Side-chain replacements in an antibody Fv against a DUF6678 protein

The target was a DUF6678 family protein from Flavobacteriaceae.

Target, whose residues carry no prefix: MTKKSELYQIRKKEIRDSRIKETRNFIRSKSFSSLMNNHKWFQIFELIEEQQSEFELKTVRSFEIRKADSILELEKSSILIDNSGEFIEFLELEQITLKNTSELKSELNNLNVDFYEESDKIKIRGYSK

Starting Fv, with the heavy (HC) and light (LC) chains each numbered sequentially: VH: EVQLVQSGAEVKKPGASVKVSCKASGYNIEKYATYWVRQAPGQGLEWIGEIIPILGKTNFNEKFKSRATLTVDTSTSTAYLELSSLRSEDTAVYYCARGLSFSYWGQGTLVTVSS VL: DIQMTQSPSSLSASVGDRVTITCKASQNIDGFVAWFQQKPGKAPKGLIRSGNSLASGVPSRFSGSGSGTDFTLTISSLQPEDFATYYCQQIYSLPATFGQGTKVEIK

Predicted starting complex, target first:
Amino acid sequence: MTKKSELYQIRKKEIRDSRIKETRNFIRSKSFSSLMNNHKWFQIFELIEEQQSEFELKTVRSFEIRKADSILELEKSSILIDNSGEFIEFLELEQITLKNTSELKSELNNLNVDFYEESDKIKIRGYSK
Amino acid sequence: EVQLVQSGAEVKKPGASVKVSCKASGYNIEKYATYWVRQAPGQGLEWIGEIIPILGKTNFNEKFKSRATLTVDTSTSTAYLELSSLRSEDTAVYYCARGLSFSYWGQGTLVTVSS
Amino acid sequence: DIQMTQSPSSLSASVGDRVTITCKASQNIDGFVAWFQQKPGKAPKGLIRSGNSLASGVPSRFSGSGSGTDFTLTISSLQPEDFATYYCQQIYSLPATFGQGTKVEIK
């Protein structure tokens, strides 16, 4: 591993730790209740990999809708990367939006995941307000 | 359709290097981890390492760290495993797999190391 | 490294039997286990995702259970095509270690 690559990893960890802390503080300040843990999000993203090529997401601290493919770092299995190259911790996820298919609904029911249907979309929330 | 197609079998002498290719189709290889796993004859599965191109990150099983190199050529959608200083115990079938560890595996590449 | 210990290492059973394979992790892995089937000369095939969910196209006679450190793959009614070697894998932390495998032979 080059020195440049090592510095990149250090900076990335620092940014990640800061975002985790900020997100936890924000959730606490809003009294949001978590509906997910990392294991359940990981199961959902495993399912999405088989059925969806791209999805939308929203984080708790931003109104921005982002597009993403899933990518997981096996260490902790708690991160994905959006289409702009930004990493997203699972704890940051307020909601993801997927294409509505009967196959997806069947698998979400098998996982005991609550979801909301809106037209041709399915929404899965990480927090209750 | 997601597919991973690996290069053909190799025969090598001890001390040589081998470079196994894994061509991905049906997805953007830059955005997913590619895992490498091997299986010696009559043995179980052994995780070698992973490469996550968009993060610029590689992780290795410590056993292979000094001898293994993982790369991805995004222009050809191909991942590579290079293993140097080969020994007879490196004789195995080498597999690539896409992210999430579960859904998509290459067909395997037999590497035989013999004098 | 997290060790995954499978038992038994091999077993023989008749068509229609209930088969149970266990996998024990050396520490709590928070349900991050996967199960694979491998037939001779073939790549591994995913059976059970983390959280004990069936992979797409896998027959319902396969099921996973367990949490913490103890995990089980069950085949409720063994079929002739289930002759294979079965592996568990932890995907909780690196290196993503496999169990040593369980060979299932049909009588």

Every structure and effect described here came from a model's prediction of the interface, and none was measured.

The first step put glutamate in place of HC Tyr32, which grazed Glu49, Asp69, Ser70 and Ile71. The swap was predicted to weaken binding. The new carboxylate sat near Glu49, and the two probably repelled each other.

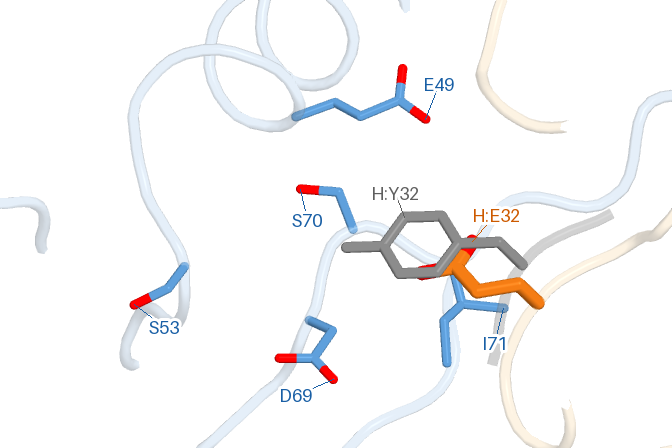
Glutamate at HC 32 near Glu49 and Asp69, with the old side chain gray, the new one orange and target residues blue. Here and below, any dashes link polar atoms that lie close in one sampled model; a bond that most other predictions lack is treated as absent in the text.

Next came asparagine in place of HC Tyr35, which rested on Leu74. Neither parent nor variant was the clearly better predicted binder. Asparagine made no consistent contact, and the HC Arg98 salt bridge to Glu49 went, but new packing by HC Tyr32 may have compensated.

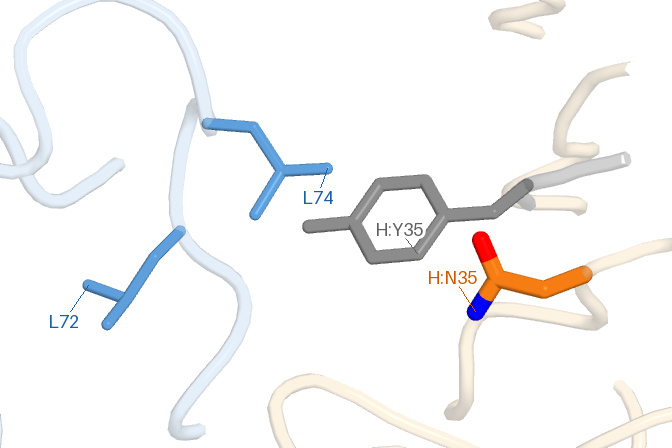
Asparagine at HC 35, with Leu72 and Leu74.

Isoleucine was tried in place of LC Arg49, a framework residue that lay against Glu46 and Glu50 and paired with Glu50 and Glu107. This variant was expected to bind far less tightly, and the model could not place it reliably. Presumably that acidic cluster needed the positive charge.

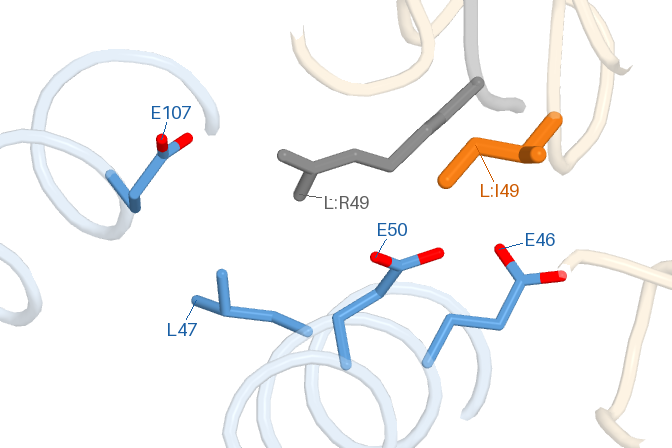
Isoleucine at LC 49, with Glu46, Glu50 and Glu107.

Glutamate went in place of LC Leu94, which packed against Leu74 and Glu75. Predicted binding stayed about level. The acid came close to Glu75, but perhaps had enough solvent around it to soften the repulsion.

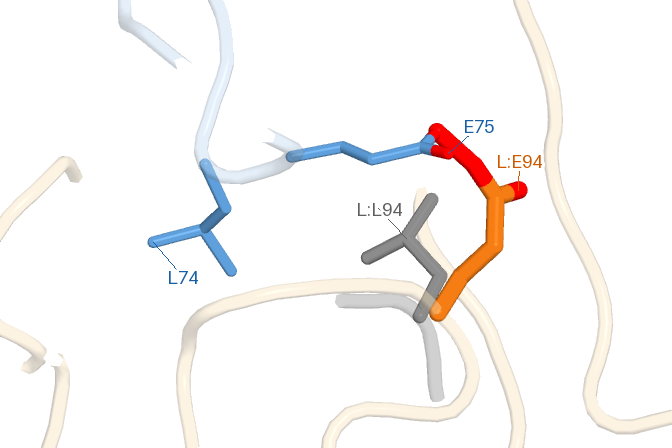
Glutamate at LC 94, with Leu74 and Glu75.

One step combined aspartate in place of HC Gly99, which brushed Glu49, with valine in place of LC Ile91, which lay on Phe42 and Leu74. The parent was by far the better predicted binder, and the variant had no dependable pose. Repulsion from Glu49, reduced hydrophobic contact or both could have been responsible.

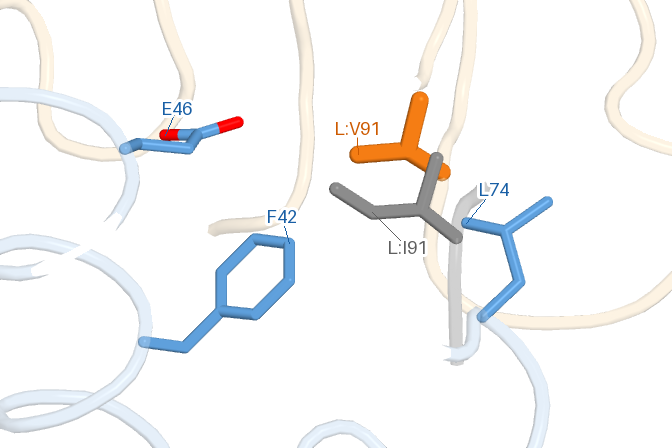
Valine at LC 91, with Phe42, Glu46 and Leu74.

Valine was then put in place of LC Ser93, which had no lasting contact with the target. The variant was expected to bind about as tightly as the parent. Valine only skimmed Glu75, apparently too peripheral to matter, while HC Ile54 left Ile81.

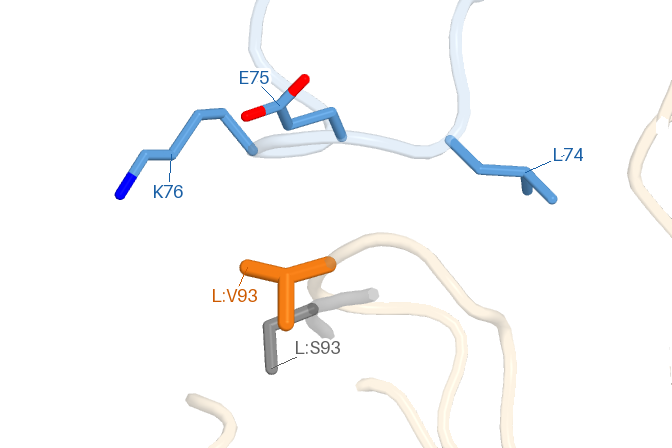
Valine at LC 93, with Leu74, Glu75 and Lys76.

Tyrosine in place of HC Glu50, which just reached Leu74, left computed binding much the same. The ring made only a glancing contact with Glu75. HC Tyr32 gained packing while HC Ile52 and HC Ile54 lost some, perhaps an even trade.

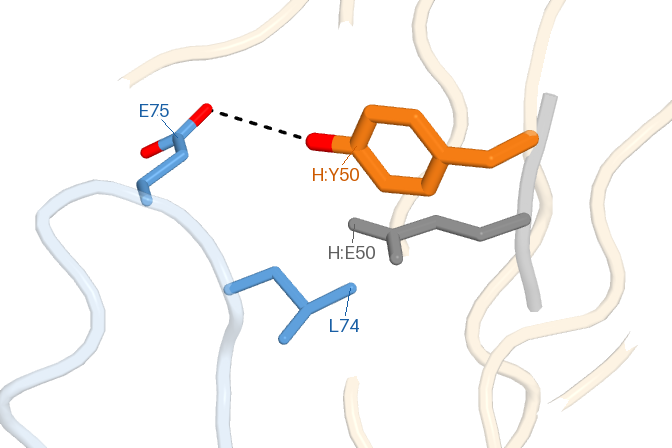
Tyrosine at HC 50, with Leu74 and Glu75.

Another step paired asparagine in place of HC Gly99, beside Glu49, with valine in place of LC Phe32, which covered His39, Phe42 and Ser77. Of the two designs, the prediction favored the parent. Asparagine hydrogen-bonded to Glu49, but valine kept only Phe42, and LC Arg49 lost its Glu107 salt bridge. Losing the ring was a plausible cause, though neither replacement was tested alone.

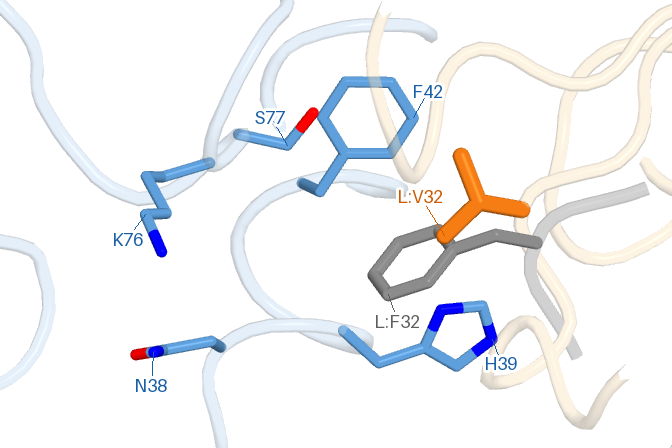
Valine at LC 32, with His39, Phe42 and Ser77.

Tyrosine was tried in place of HC Leu55, which leaned on Ile81. The variant was expected to bind more tightly and became the parent. Tyrosine packed against Lys12, Ile79 and Phe87, with a backbone hydrogen bond to Lys12. Engaging this broader patch probably explained the gain.

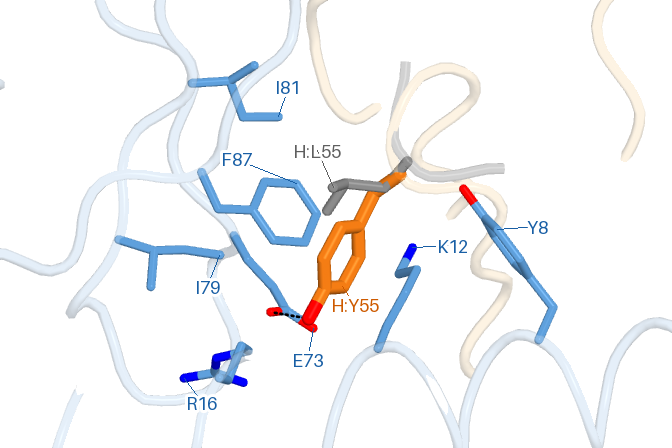
Tyrosine at HC 55, with Lys12, Ile79, Ile81 and Phe87.

Leucine followed in place of HC Tyr32, still loosely touching Glu49 and the loop from Asp69 to Ile71. The swap made little difference to predicted binding. Leucine grazed Glu49 and Ser70, suggesting that the ring had contributed little.

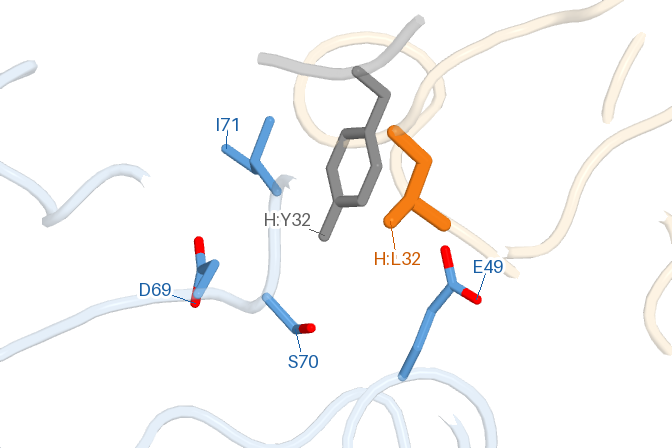
Leucine at HC 32, with Glu49, Asp69 and Ser70.

Valine in place of that same HC Tyr32 came together with tyrosine in place of LC Ala96, which had no regular target contact. The variant was the better predicted binder, and both replacements were carried forward. Valine lightly touched Ile71 and Leu72, while LC Tyr96 hydrogen-bonded to Lys76. LC Phe32 and LC Ile91 also engaged Lys76, the latter through a backbone hydrogen bond. This network may have helped, but the credit could not be divided between the replacements.

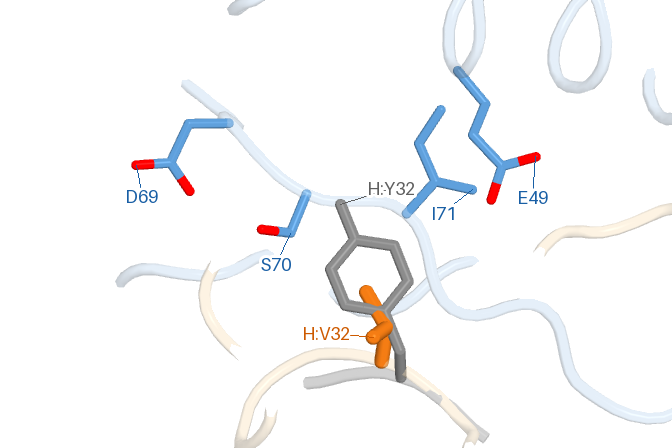
Valine at HC 32, with Glu49, Ser70 and Ile71.

Phenylalanine went in place of HC Ile54, which by then sat on Leu80. This variant was expected to bind less tightly. The ring settled against Gly85, and the Lys76 contacts of LC Phe32 and LC Ile91 disappeared. The extra bulk may have nudged the whole Fv.

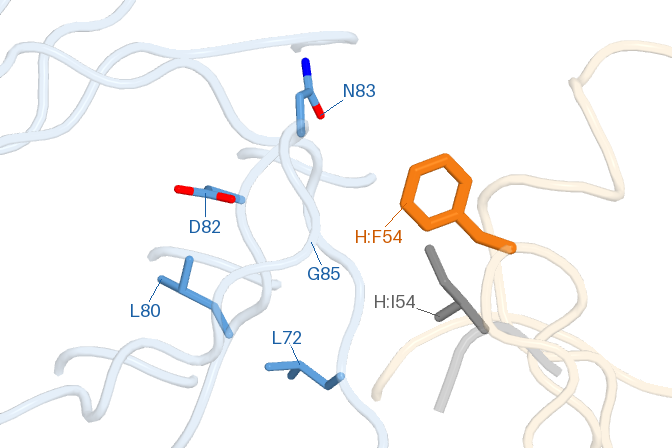
Phenylalanine at HC 54, with Leu80, Asn83 and Gly85.

Threonine in place of HC Ser101, which hydrogen-bonded to Glu46, made for a far weaker predicted binder. It kept that bond and added packing on Glu46, yet LC Phe32 and LC Tyr96 both let go of Lys76. The site may have been too tight for another methyl, although the local contacts did not explain so large a loss.

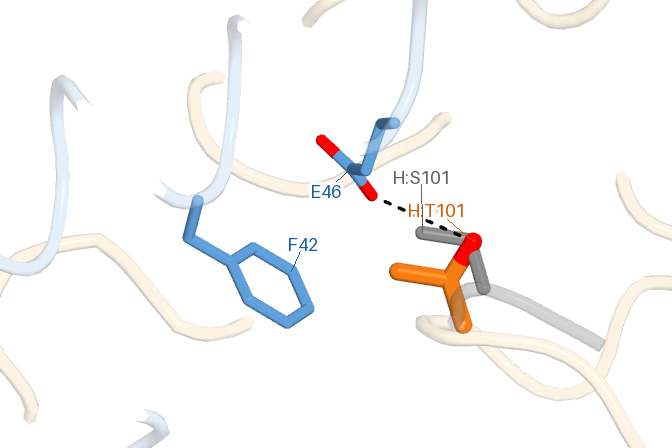
Threonine at HC 101, with Phe42 and Glu46.

Arginine was put in place of LC Phe32, then lying against His39, Phe42 and Lys76. The parent was the stronger binder in the model. Arginine kept Phe42 and formed a salt bridge with Glu73, but His39 packing and the hydrogen bonds to Lys76 were lost. A cation was probably a poor substitute for a ring so close to a lysine.

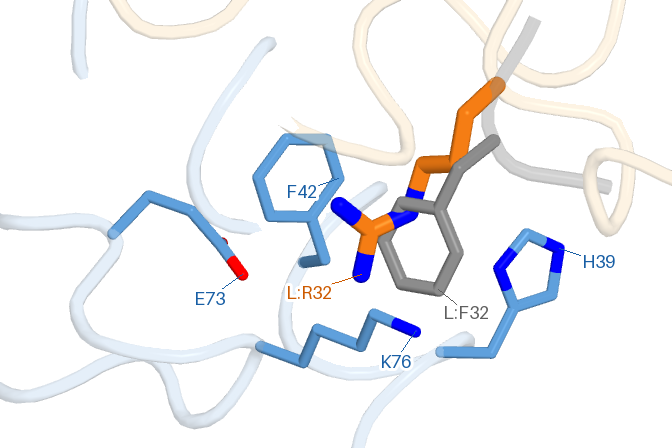
Arginine at LC 32, with His39, Phe42, Glu73 and Lys76.

Tyrosine was also tried in place of LC Phe32, against the same three residues. This variant was expected to bind more tightly and became the parent. The ring preserved all three contacts, and LC Ser50 gained a hydrogen bond to His39. The hydroxyl had no evident partner, so the benefit may have been indirect.

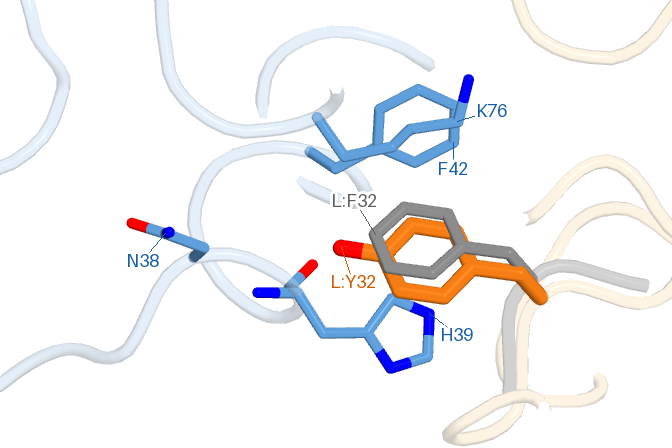
Tyrosine at LC 32, with His39, Phe42 and Lys76.

Serine in place of HC Tyr55, which now packed against Lys12, Leu74 and Phe87, lowered the predicted affinity. Only the Phe87 contact survived, and the Fv shifted, losing hydrogen bonds to His39 and Glu50. Serine was probably too small to hold this side of the interface.

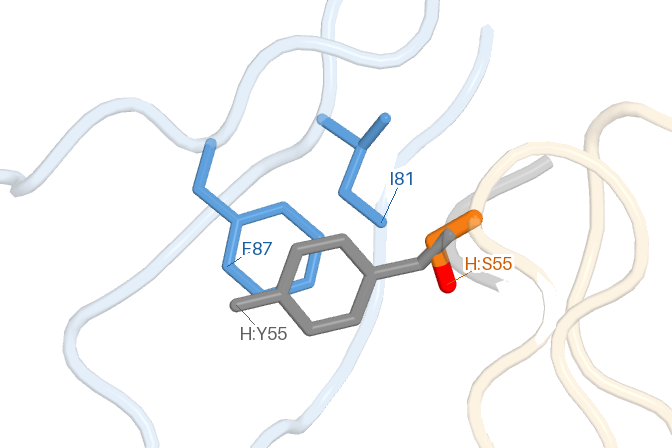
Serine at HC 55 with Ile81 and Phe87, the old binder overlaid on the new pose.

Isoleucine was tried in place of that same HC Tyr55. Neither design came out clearly ahead in predicted binding, so tyrosine stayed. Isoleucine packed against Tyr8 and Phe87, with a backbone hydrogen bond to Gln9. A ring thus seemed unnecessary, and since leucine had fallen short of tyrosine, fit probably mattered more than size alone.

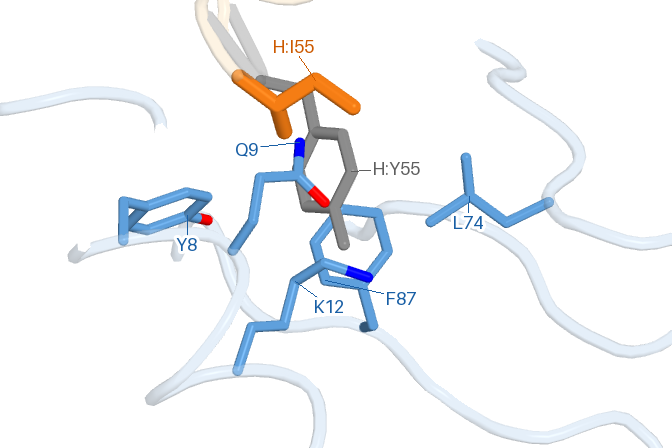
Isoleucine at HC 55, with Tyr8, Gln9 and Phe87.

The best design carried HC Val32, HC Tyr55, LC Tyr32 and LC Tyr96. It was predicted to bind far better than the starting Fv, with a confidently modelled interface.

Final Fv: VH: EVQLVQSGAEVKKPGASVKVSCKASGYNIEKVATYWVRQAPGQGLEWIGEIIPIYGKTNFNEKFKSRATLTVDTSTSTAYLELSSLRSEDTAVYYCARGLSFSYWGQGTLVTVSS VL: DIQMTQSPSSLSASVGDRVTITCKASQNIDGYVAWFQQKPGKAPKGLIRSGNSLASGVPSRFSGSGSGTDFTLTISSLQPEDFATYYCQQIYSLPYTFGQGTKVEIK

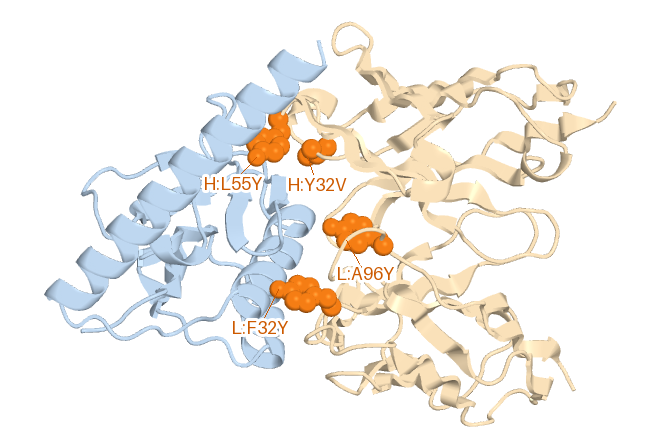
The final complex, with the target pale blue, the binder pale orange and the replaced side chains as orange spheres.

For this target, the predictions favored meeting the acidic helix face of Glu46, Glu49 and Glu50 with positive charge and small hydrogen-bonding side chains. LC Arg49 and HC Ser101 stood out, since replacing either was very costly. HC Arg98, HC Ser103 and LC Ser50 added polar contacts there, and HC Leu100 and LC Ile91 covered Phe42.

They also favored an aromatic ring at LC 32, preferably tyrosine, against His39, Phe42 and Lys76. LC Tyr96 supplied a hydrogen bond to Lys76, though its gain was seen only alongside HC Val32. HC 55 did best with tyrosine or isoleucine reaching Phe87, and HC 54 with isoleucine on Leu80. The particular replacements tried at HC 35, HC 50, LC 93 and LC 94 mattered little.

The predictions argued against an acid near Glu49, extra bulk at HC 54 or HC 101, serine at HC 55 and arginine at LC 32. A new salt bridge or hydrogen bond was no guarantee of improvement when existing contacts, notably those around Lys76, were lost along the way.